User: The target is a carboxymuconolactone decarboxylase-like domain-containing protein from Desulforamulus.

Target sequence: MDLLKVLERLREEKPEVAAAIGNLRQAVLANATLDVKTANLVAIGIAAAIRNQDALTGHIKLAKEAGAAKDEVIGAVLLAIPPGLNSRRVI

Starting minibinder: GVDDIDVEKMSDEEIVEYVKNASPEDAKKLLKKYAKNILKEIKKEFKKKGKKSLKTLEKAFKDFKKAINKVSDKDVLMIFLSELILTKLQLQ

Backbone model:
Amino acid sequence: MDLLKVLERLREEKPEVAAAIGNLRQAVLANATLDVKTANLVAIGIAAAIRNQDALTGHIKLAKEAGAAKDEVIGAVLLAIPPGLNSRRVI
Amino acid sequence: GVDDIDVEKMSDEEIVEYVKNASPEDAKKLLKKYAKNILKEIKKEFKKKGKKSLKTLEKAFKDFKKAINKVSDKDVLMIFLSELILTKLQLQ
């Protein structure tokens, strides 16, 4: 399943459905207990996992502005790799 | 069927397998149950932490559940499931 391709099709054919998914993601980020630096590092991992280049670039910029080190940014991107030890992707 | 299923006792892996193998109609019912259970758990965490920004999250969940009813493509339903799993992980 190509998640990015399916999501792009949703934005075109059923924009209200795509908006509902995006709005949930934004509400979750707004209610996370994480500080600004950490919240943007988590968003980097999500953007990398779904291969959204514009979101990835934007969140990298925001993370660096909030004090994230280069190694922290790289670590967040690496969390997007499907894991043997991580339940983020269920198979 | 799906009405007999207790999502609270299912692992994320069991929920994924159910949605993959079920009819679109049963998959939608399970996804709505799972979303409701996730919101229930989030409300408990917000009470423990004294957070007051729950209304926006509740509205987002309501609209998300309504959106489930507007699709029947299993690939799209798997996207809904992925978002719910990520939501659970980010708020716990």

All structures and binding outcomes discussed here are computed predictions, not measurements.

Which word fits the predicted binding of the binder variant with D12L and F80N: stronger or weaker?

Reply: Weaker, by a wide margin. In the starting design, binder Phe80 on helix 4 rests against target Val17 and Ile21, while Asp12 on helix 1 has no steady partner. The variant cannot be placed reliably on the target. Putting a small polar amide against those nonpolar side chains is the likelier cause, though the two substitutions are not separated. Neither is kept.

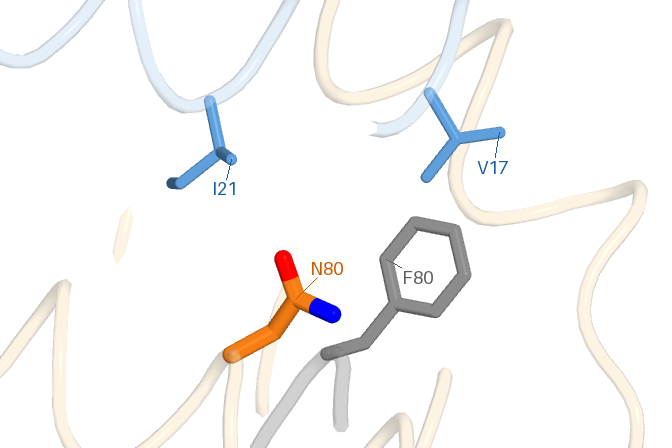
F80N beside target Val17 and Ile21, with the old side chain gray, the new one orange and target residues blue. The close-ups each come from a single predicted structure, whose polar contacts are dashed; the text goes by what most predictions agree on, which may be fewer bonds.

User: Can you tell me whether predicted binding gets worse or better with S53N and F80D?

Reply: Much worse, most likely. Binder Ser53, in a loop, only grazes target Asn31, whereas F80D puts a charge where the ring meets target Val17 and Ile21. No dependable bound structure emerges, but burying a carboxylate there would plausibly be costly. The starting design remains the best so far.

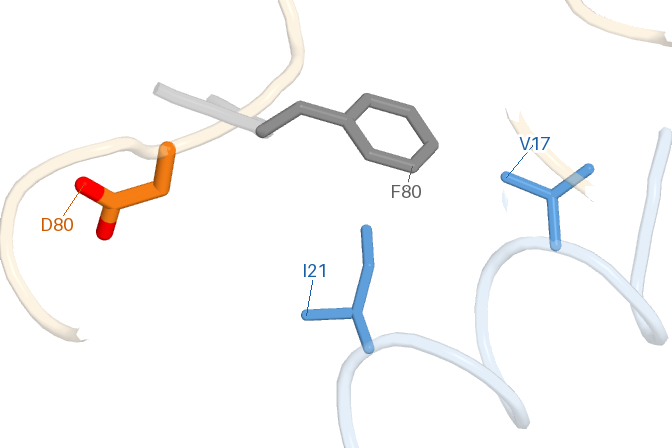
F80D near target Val17 and Ile21, with the variant laid onto the earlier design's pose.

User: Assess whether the variant with K51R and D73L is likely to gain or lose affinity.

Reply: Likely neither; predicted affinity holds. Both are binder loop positions. Lys51 brushes target Asn31, Ala32 and Thr33, and Arg51 forms a hydrogen bond to the Asn31 backbone. Leu73 gives up the salt bridge from Asp73 to target Arg9. The gain and loss may cancel, or both may be minor. Neither substitution is kept.

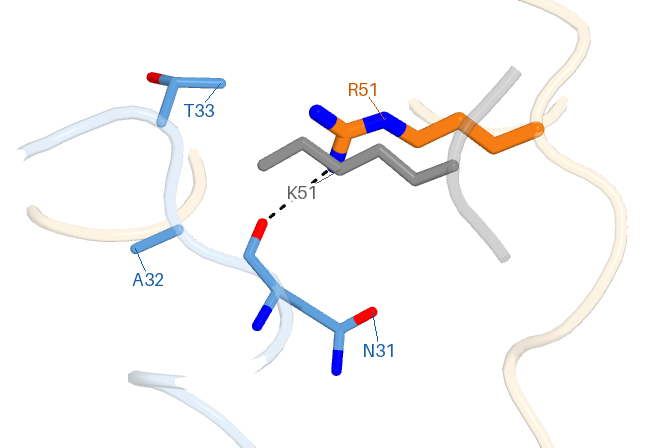
K51R beside target Asn31, Ala32 and Thr33.

User: Does the variant with S53V, V71Y, E83Q and L86A still hold onto the target as well as before?

Reply: No, it is predicted to hold on far less well. Beforehand, binder Val71 in a loop touches target Val17, and Glu83 on helix 4 meets target Ile21 and forms a salt bridge with Arg25. Binder Ser53 and Leu86 have little or no steady contact. With no trustworthy placement for the variant, the loss cannot be traced to one substitution, and all are dropped.

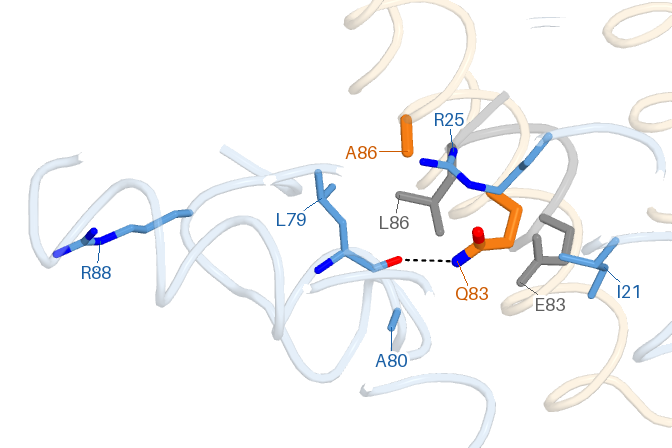
E83Q and L86A with target Ile21, Arg25, Leu79, Ala80 and Arg88.

User: How would L89I change the interaction with the target?

Reply: It likely wouldn't change it, according to the prediction. Neither leucine nor isoleucine at this helix 4 position makes a lasting contact here, so moving the side chain's branch has little to act on. The starting design stays.

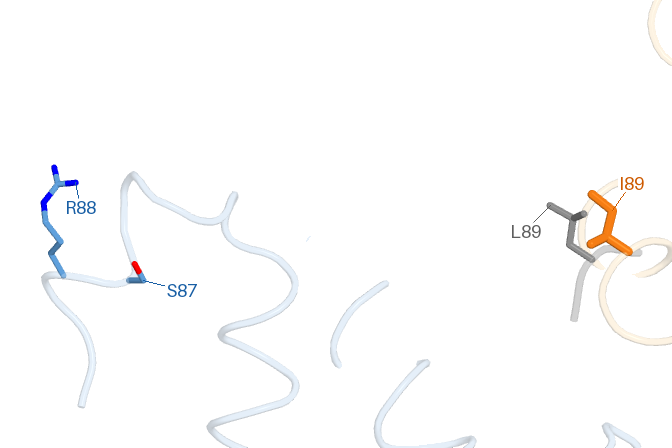
L89I with target Ser87 and Arg88.

User: Is predicted binding stronger or weaker with V71T, V76I, M78A and L91E?

Reply: Much weaker. All four original residues make nonpolar contacts: binder Val71 with target Val17 and, along helix 4, Val76 with target Leu10, Met78 with target Met1, and Leu91 with target Val28 and Ala32. The variant has no reliable bound arrangement. Added polarity or lost bulk could spoil this packing, but no single cause is isolated, and nothing is kept.

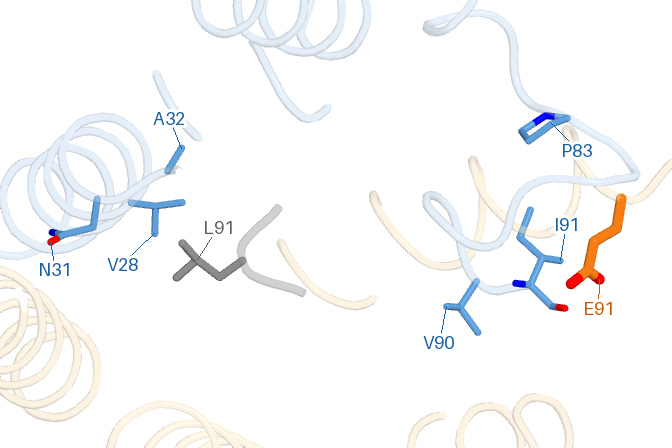
L91E near target residues including Val28, Asn31 and Ala32, with the variant laid onto the earlier design's pose.

User: Does binding get worse or better with S82D?

Reply: Better, the prediction suggests. Ser82 on binder helix 4 has no steady target contact, and Asp82 only just reaches target Ala55. So faint a contact does not explain the gain. S82D is carried forward into the best design so far.

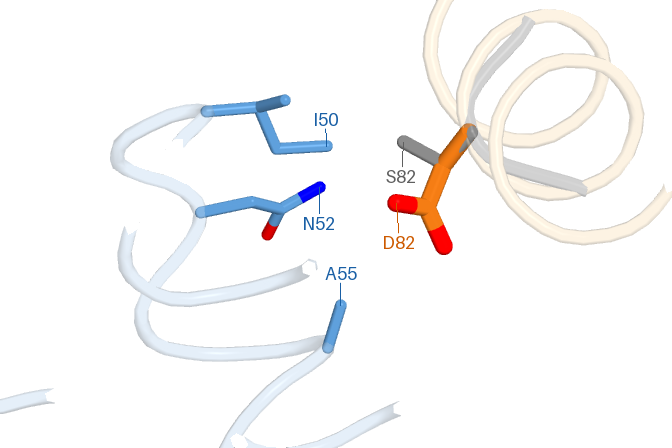
S82D near target Ile50, Asn52 and Ala55, with the old binder laid onto the new pose.

User: Assess whether adding L86M and L89I is likely to gain or lose affinity.

Reply: A large gain in affinity is predicted. With Asp82 present, both helix 4 leucines lie against target Ile46. Met86 now reaches target Ala39, Ala43 and His59, while Ile89 settles against target Ala39, Val42, Ala43 and Ile46. Flexible methionine and branched isoleucine seem to fit this mostly nonpolar surface well. L89I alone makes no difference in the starting design, but that design lacks Asp82, so the credit cannot be divided. Both are kept.

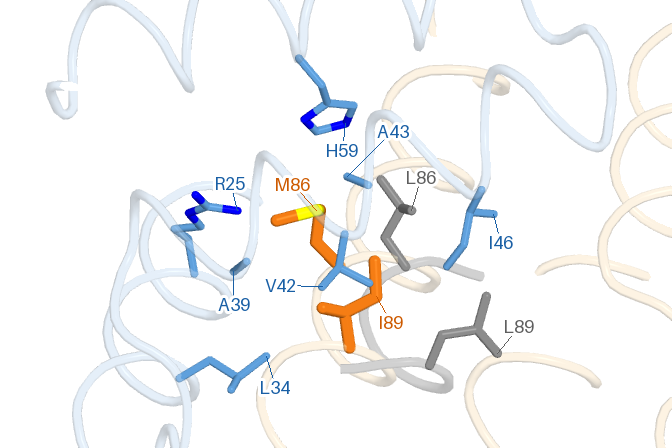
L86M and L89I among target residues including Ala39, Val42, Ala43, Ile46 and His59.

User: Does the E83Q variant hold on as well as the best design so far?

Reply: Yes, about as well in the prediction. Binder Glu83 now lies against target Ile21 and Arg25 without its original salt bridge. Gln83 keeps those contacts and adds target Leu24, while binder Ile79 picks up target Ile21. The negative charge appears dispensable, but the variant is not adopted.

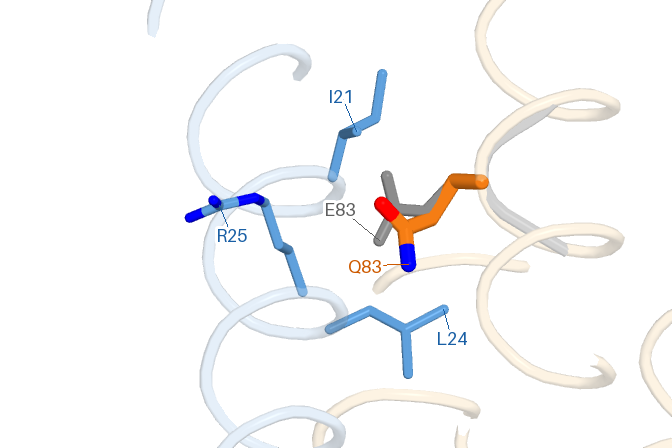
E83Q beside target Ile21, Leu24 and Arg25.

User: How would L57K, D73N, M86L and L91F together change the interaction?

Reply: They are expected to leave it about the same. On binder helix 3, Lys57 keeps leucine's contact with target Val28 and hydrogen bonds to the backbone of Ala27. Leu86 retains target Ala43 but trades Ala39 and His59 for Arg25 and Ile46. Phe91 keeps target Val28 and loses Asn31, and position 73 has no steady partner either way. Elsewhere, binder Glu13 swaps target Ile50 for a salt bridge with Arg51. Such exchanges may balance out, and none is kept.

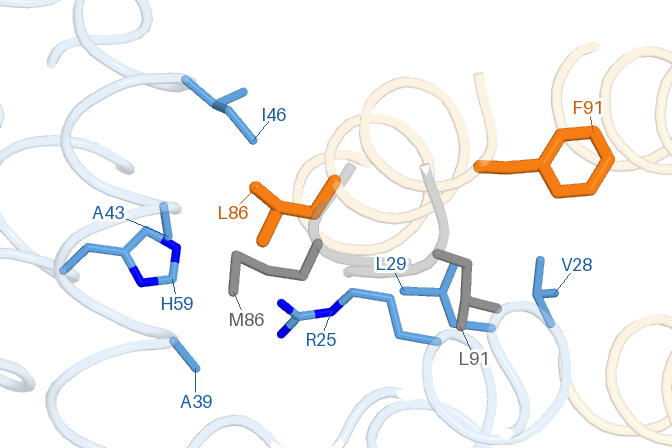
M86L and L91F with target residues including Arg25, Val28, Ala39, Ala43, Ile46 and His59.

User: Pick the word for the D82S variant's predicted binding: stronger or weaker?

Reply: Weaker, and greatly so. In the best design so far, binder Asp82 touches target Leu3 and His59 and hydrogen bonds to the histidine. Ser82 contacts target Ile50 instead, and binder Glu13, Val16 and Glu83 also lose contacts. This lone reversal suggests that the carboxylate helps seat the binder in a way the shorter hydroxyl side chain cannot. Asp82 stays.

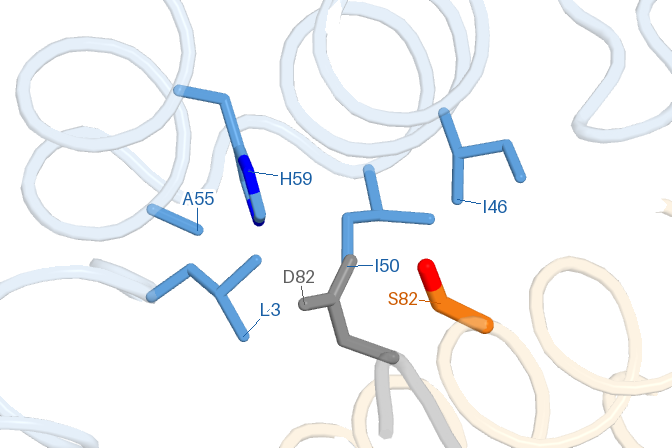
D82S with target Leu3, Ile46, Ile50, Ala55 and His59.

User: Can you tell me whether binding gets worse or better with V16S, D63E, D82S and M86L?

Reply: Much worse, by the prediction. On binder helix 1, Ser16 loses valine's contacts with target Ile50 and Asn52. Ser82 lets go of target Leu3 and His59, and Leu86 merely skims target Arg25. Position 63 on helix 3 grazes target Ala20 either way. D82S is damaging by itself and could account for the loss, though the others may contribute. All are dropped.

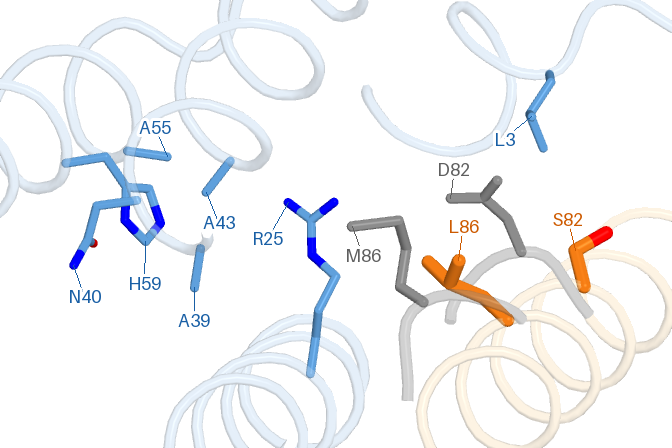
M86L and D82S with target residues including Leu3, Arg25, Ala39, Ala43 and His59.

User: Does the F80Y variant still hold onto the target as well as before?

Reply: No, its modelled hold is far weaker. Tyr80 keeps phenylalanine's contact with target Ile21 but loses Val17. Binder Lys70 also leaves Val17 and forms a salt bridge with target Glu16. Even an added hydroxyl seems to suit this nonpolar patch poorly, consistent with the variants carrying asparagine and aspartate here. Phe80 stays.

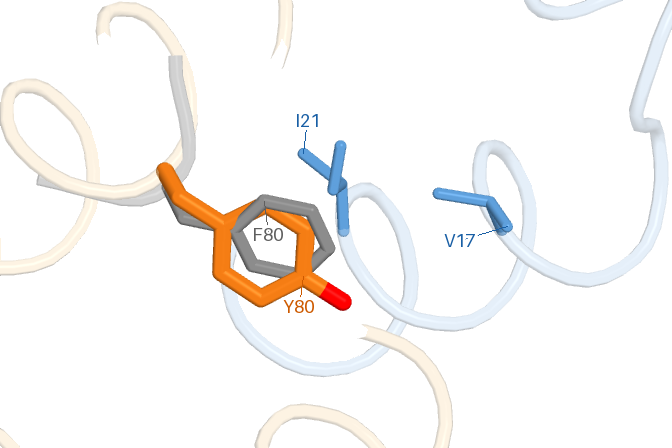
F80Y beside target Val17 and Ile21.

User: How would E13K, V16N, K70L and E83Q change the interaction?

Reply: They are predicted to strengthen it. On binder helix 1, Lys13 and Asn16 both preserve contact with target Ile50, and Asn16 hydrogen bonds to target Asn52, which valine's side chain cannot do. Leu70 on helix 3 retains the backbone hydrogen bond to target Lys14 and the contact with Val17. Gln83 adds target Leu24, and binder Ile85 gains target Ile46.

The gain comes despite like charges sitting close: binder Lys13 by target Arg51, and binder Asp75 by target Asp54. E83Q alone is neutral, and the other substitutions are not isolated. All four enter the best design so far.

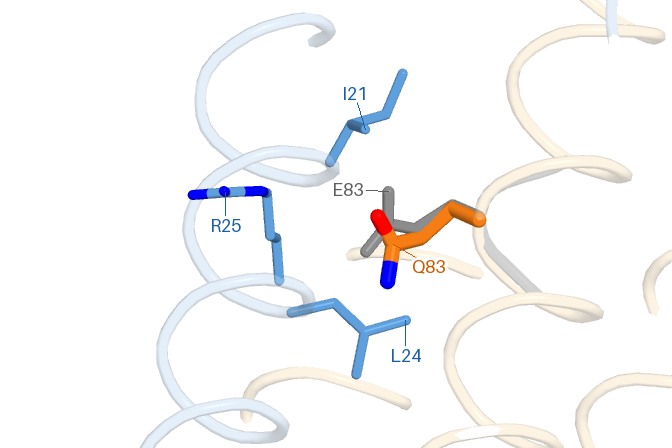
E83Q with target Ile21, Leu24 and Arg25.

User: With F64S and Q90N, is predicted binding stronger or weaker?

Reply: Far weaker. Phe64 on binder helix 3 presses against target Ile21 and Leu24, whereas Ser64 scarcely reaches Ala20 and Leu24. On helix 4, shortening Gln90 to asparagine keeps target Val28 and Ala32 but loses Ala39. Removing the large ring probably leaves a gap, although either substitution may contribute. Neither is kept.

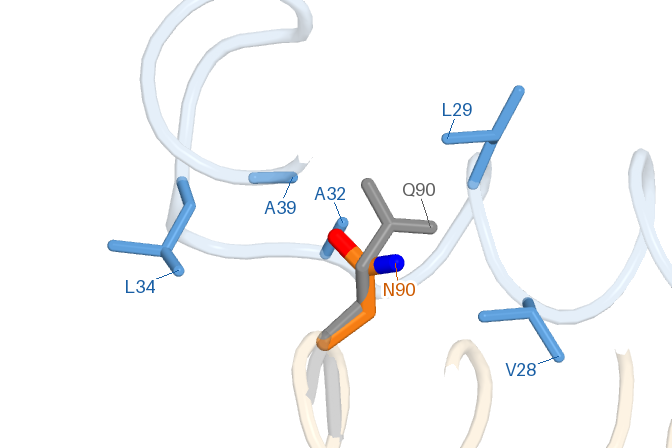
Q90N with target Val28, Leu29, Ala32, Leu34 and Ala39.

User: Is binding expected to get worse or better with E45K and S53A?

Reply: Most likely neither. Position 45 on binder helix 2 has no steady contact with either charge. Binder Ser53 now hydrogen bonds to target Asn31, which Ala53 only brushes. That bond seems to add little, perhaps because water can replace it. The best design so far is unchanged.

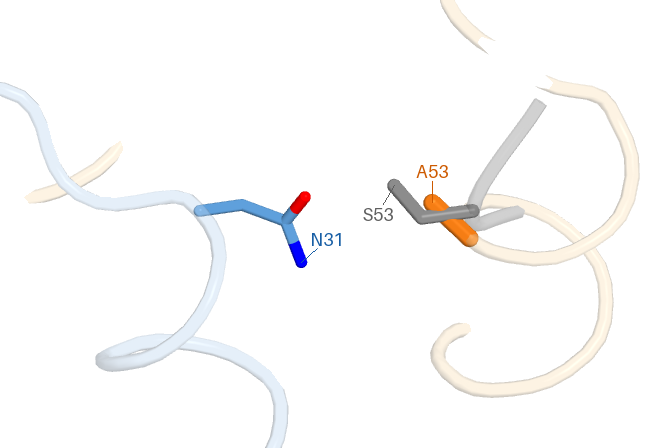
S53A beside target Asn31.

User: Assess whether the I79V variant is likely to gain or lose affinity.

Reply: Likely neither; computed affinity stays about level. Ile79 on binder helix 4 sits against target Leu3 and Val6, and Val79 keeps both while also meeting Leu7. A slightly smaller branched side chain appears sufficient, but with no clear advantage, Ile79 stays.

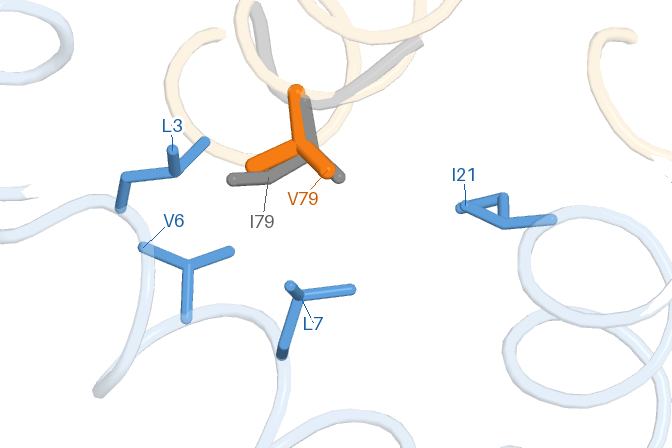
I79V with target Leu3, Val6, Leu7 and Ile21.

User: Does the variant with E45K alone hold on as well as before?

Reply: Yes, it is predicted to hold just as well. Neither glutamate nor lysine at this helix 2 position engages the target steadily. Binder Lys13 is no longer close to target Arg51, with no evident benefit. The substitution is not kept.

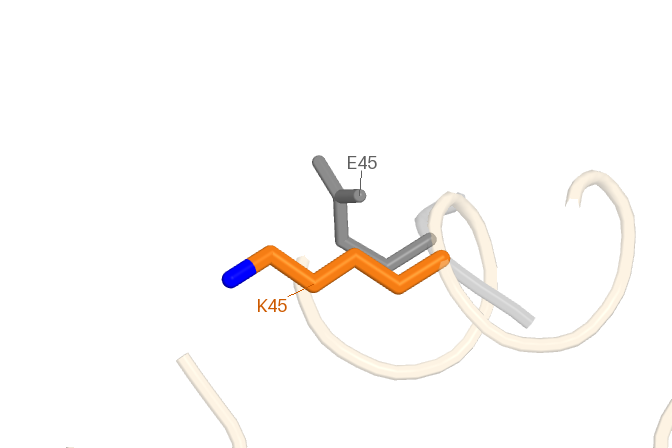
E45K, with no target residue close enough to be drawn.

User: Which design is best overall, and what does this target want from a binder?

Reply: The best design carries E13K, V16N, K70L, S82D, E83Q, L86M and L89I. It is predicted to bind far better than the start, with a confidently modelled interface.

Final sequence: GVDDIDVEKMSDKEINEYVKNASPEDAKKLLKKYAKNILKEIKKEFKKKGKKSLKTLEKAFKDFKKAINLVSDKDVLMIFLDQLIMTKIQLQ

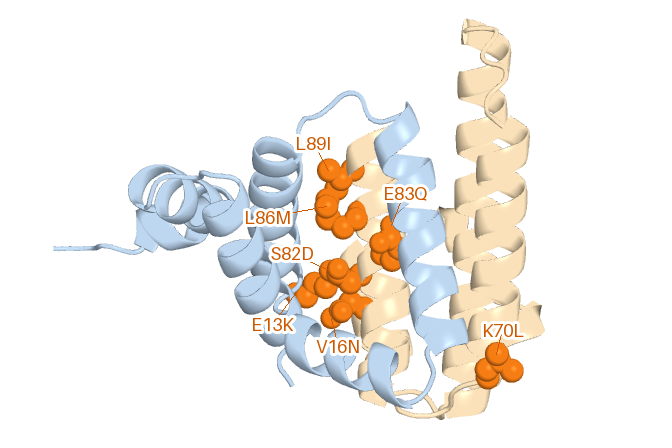
The whole final complex, with the target pale blue, the binder pale orange and side chains that differ from the start as orange spheres.

The predictions favor a largely nonpolar face on binder helices 3 and 4. Phe64 and Phe80 cover target Val17, Ile21 and Leu24, supported by a branched side chain at 79 against target Leu3 and Val6 and a bulky hydrophobic one at 91 against target Val28. Met86 and Ile89 together extend the packing across target Ala39, Val42, Ala43 and Ile46, with Gln90 also reaching Ala39.

Among polar positions, they most clearly favor aspartate at binder 82, hydrogen bonded to target His59. Position 83 accepts glutamate or glutamine, while Lys13, Asn16 and Leu70 are supported only as part of a group. The changes tried at 45, 51 and 73 appear to matter little.

What the predictions disfavor is serine at 82 and added polarity at 80, even tyrosine's hydroxyl. Shrinking Phe64 or Gln90, replacing Val71 or putting a charge at 91 also looks risky, although that evidence comes only from variants with several substitutions.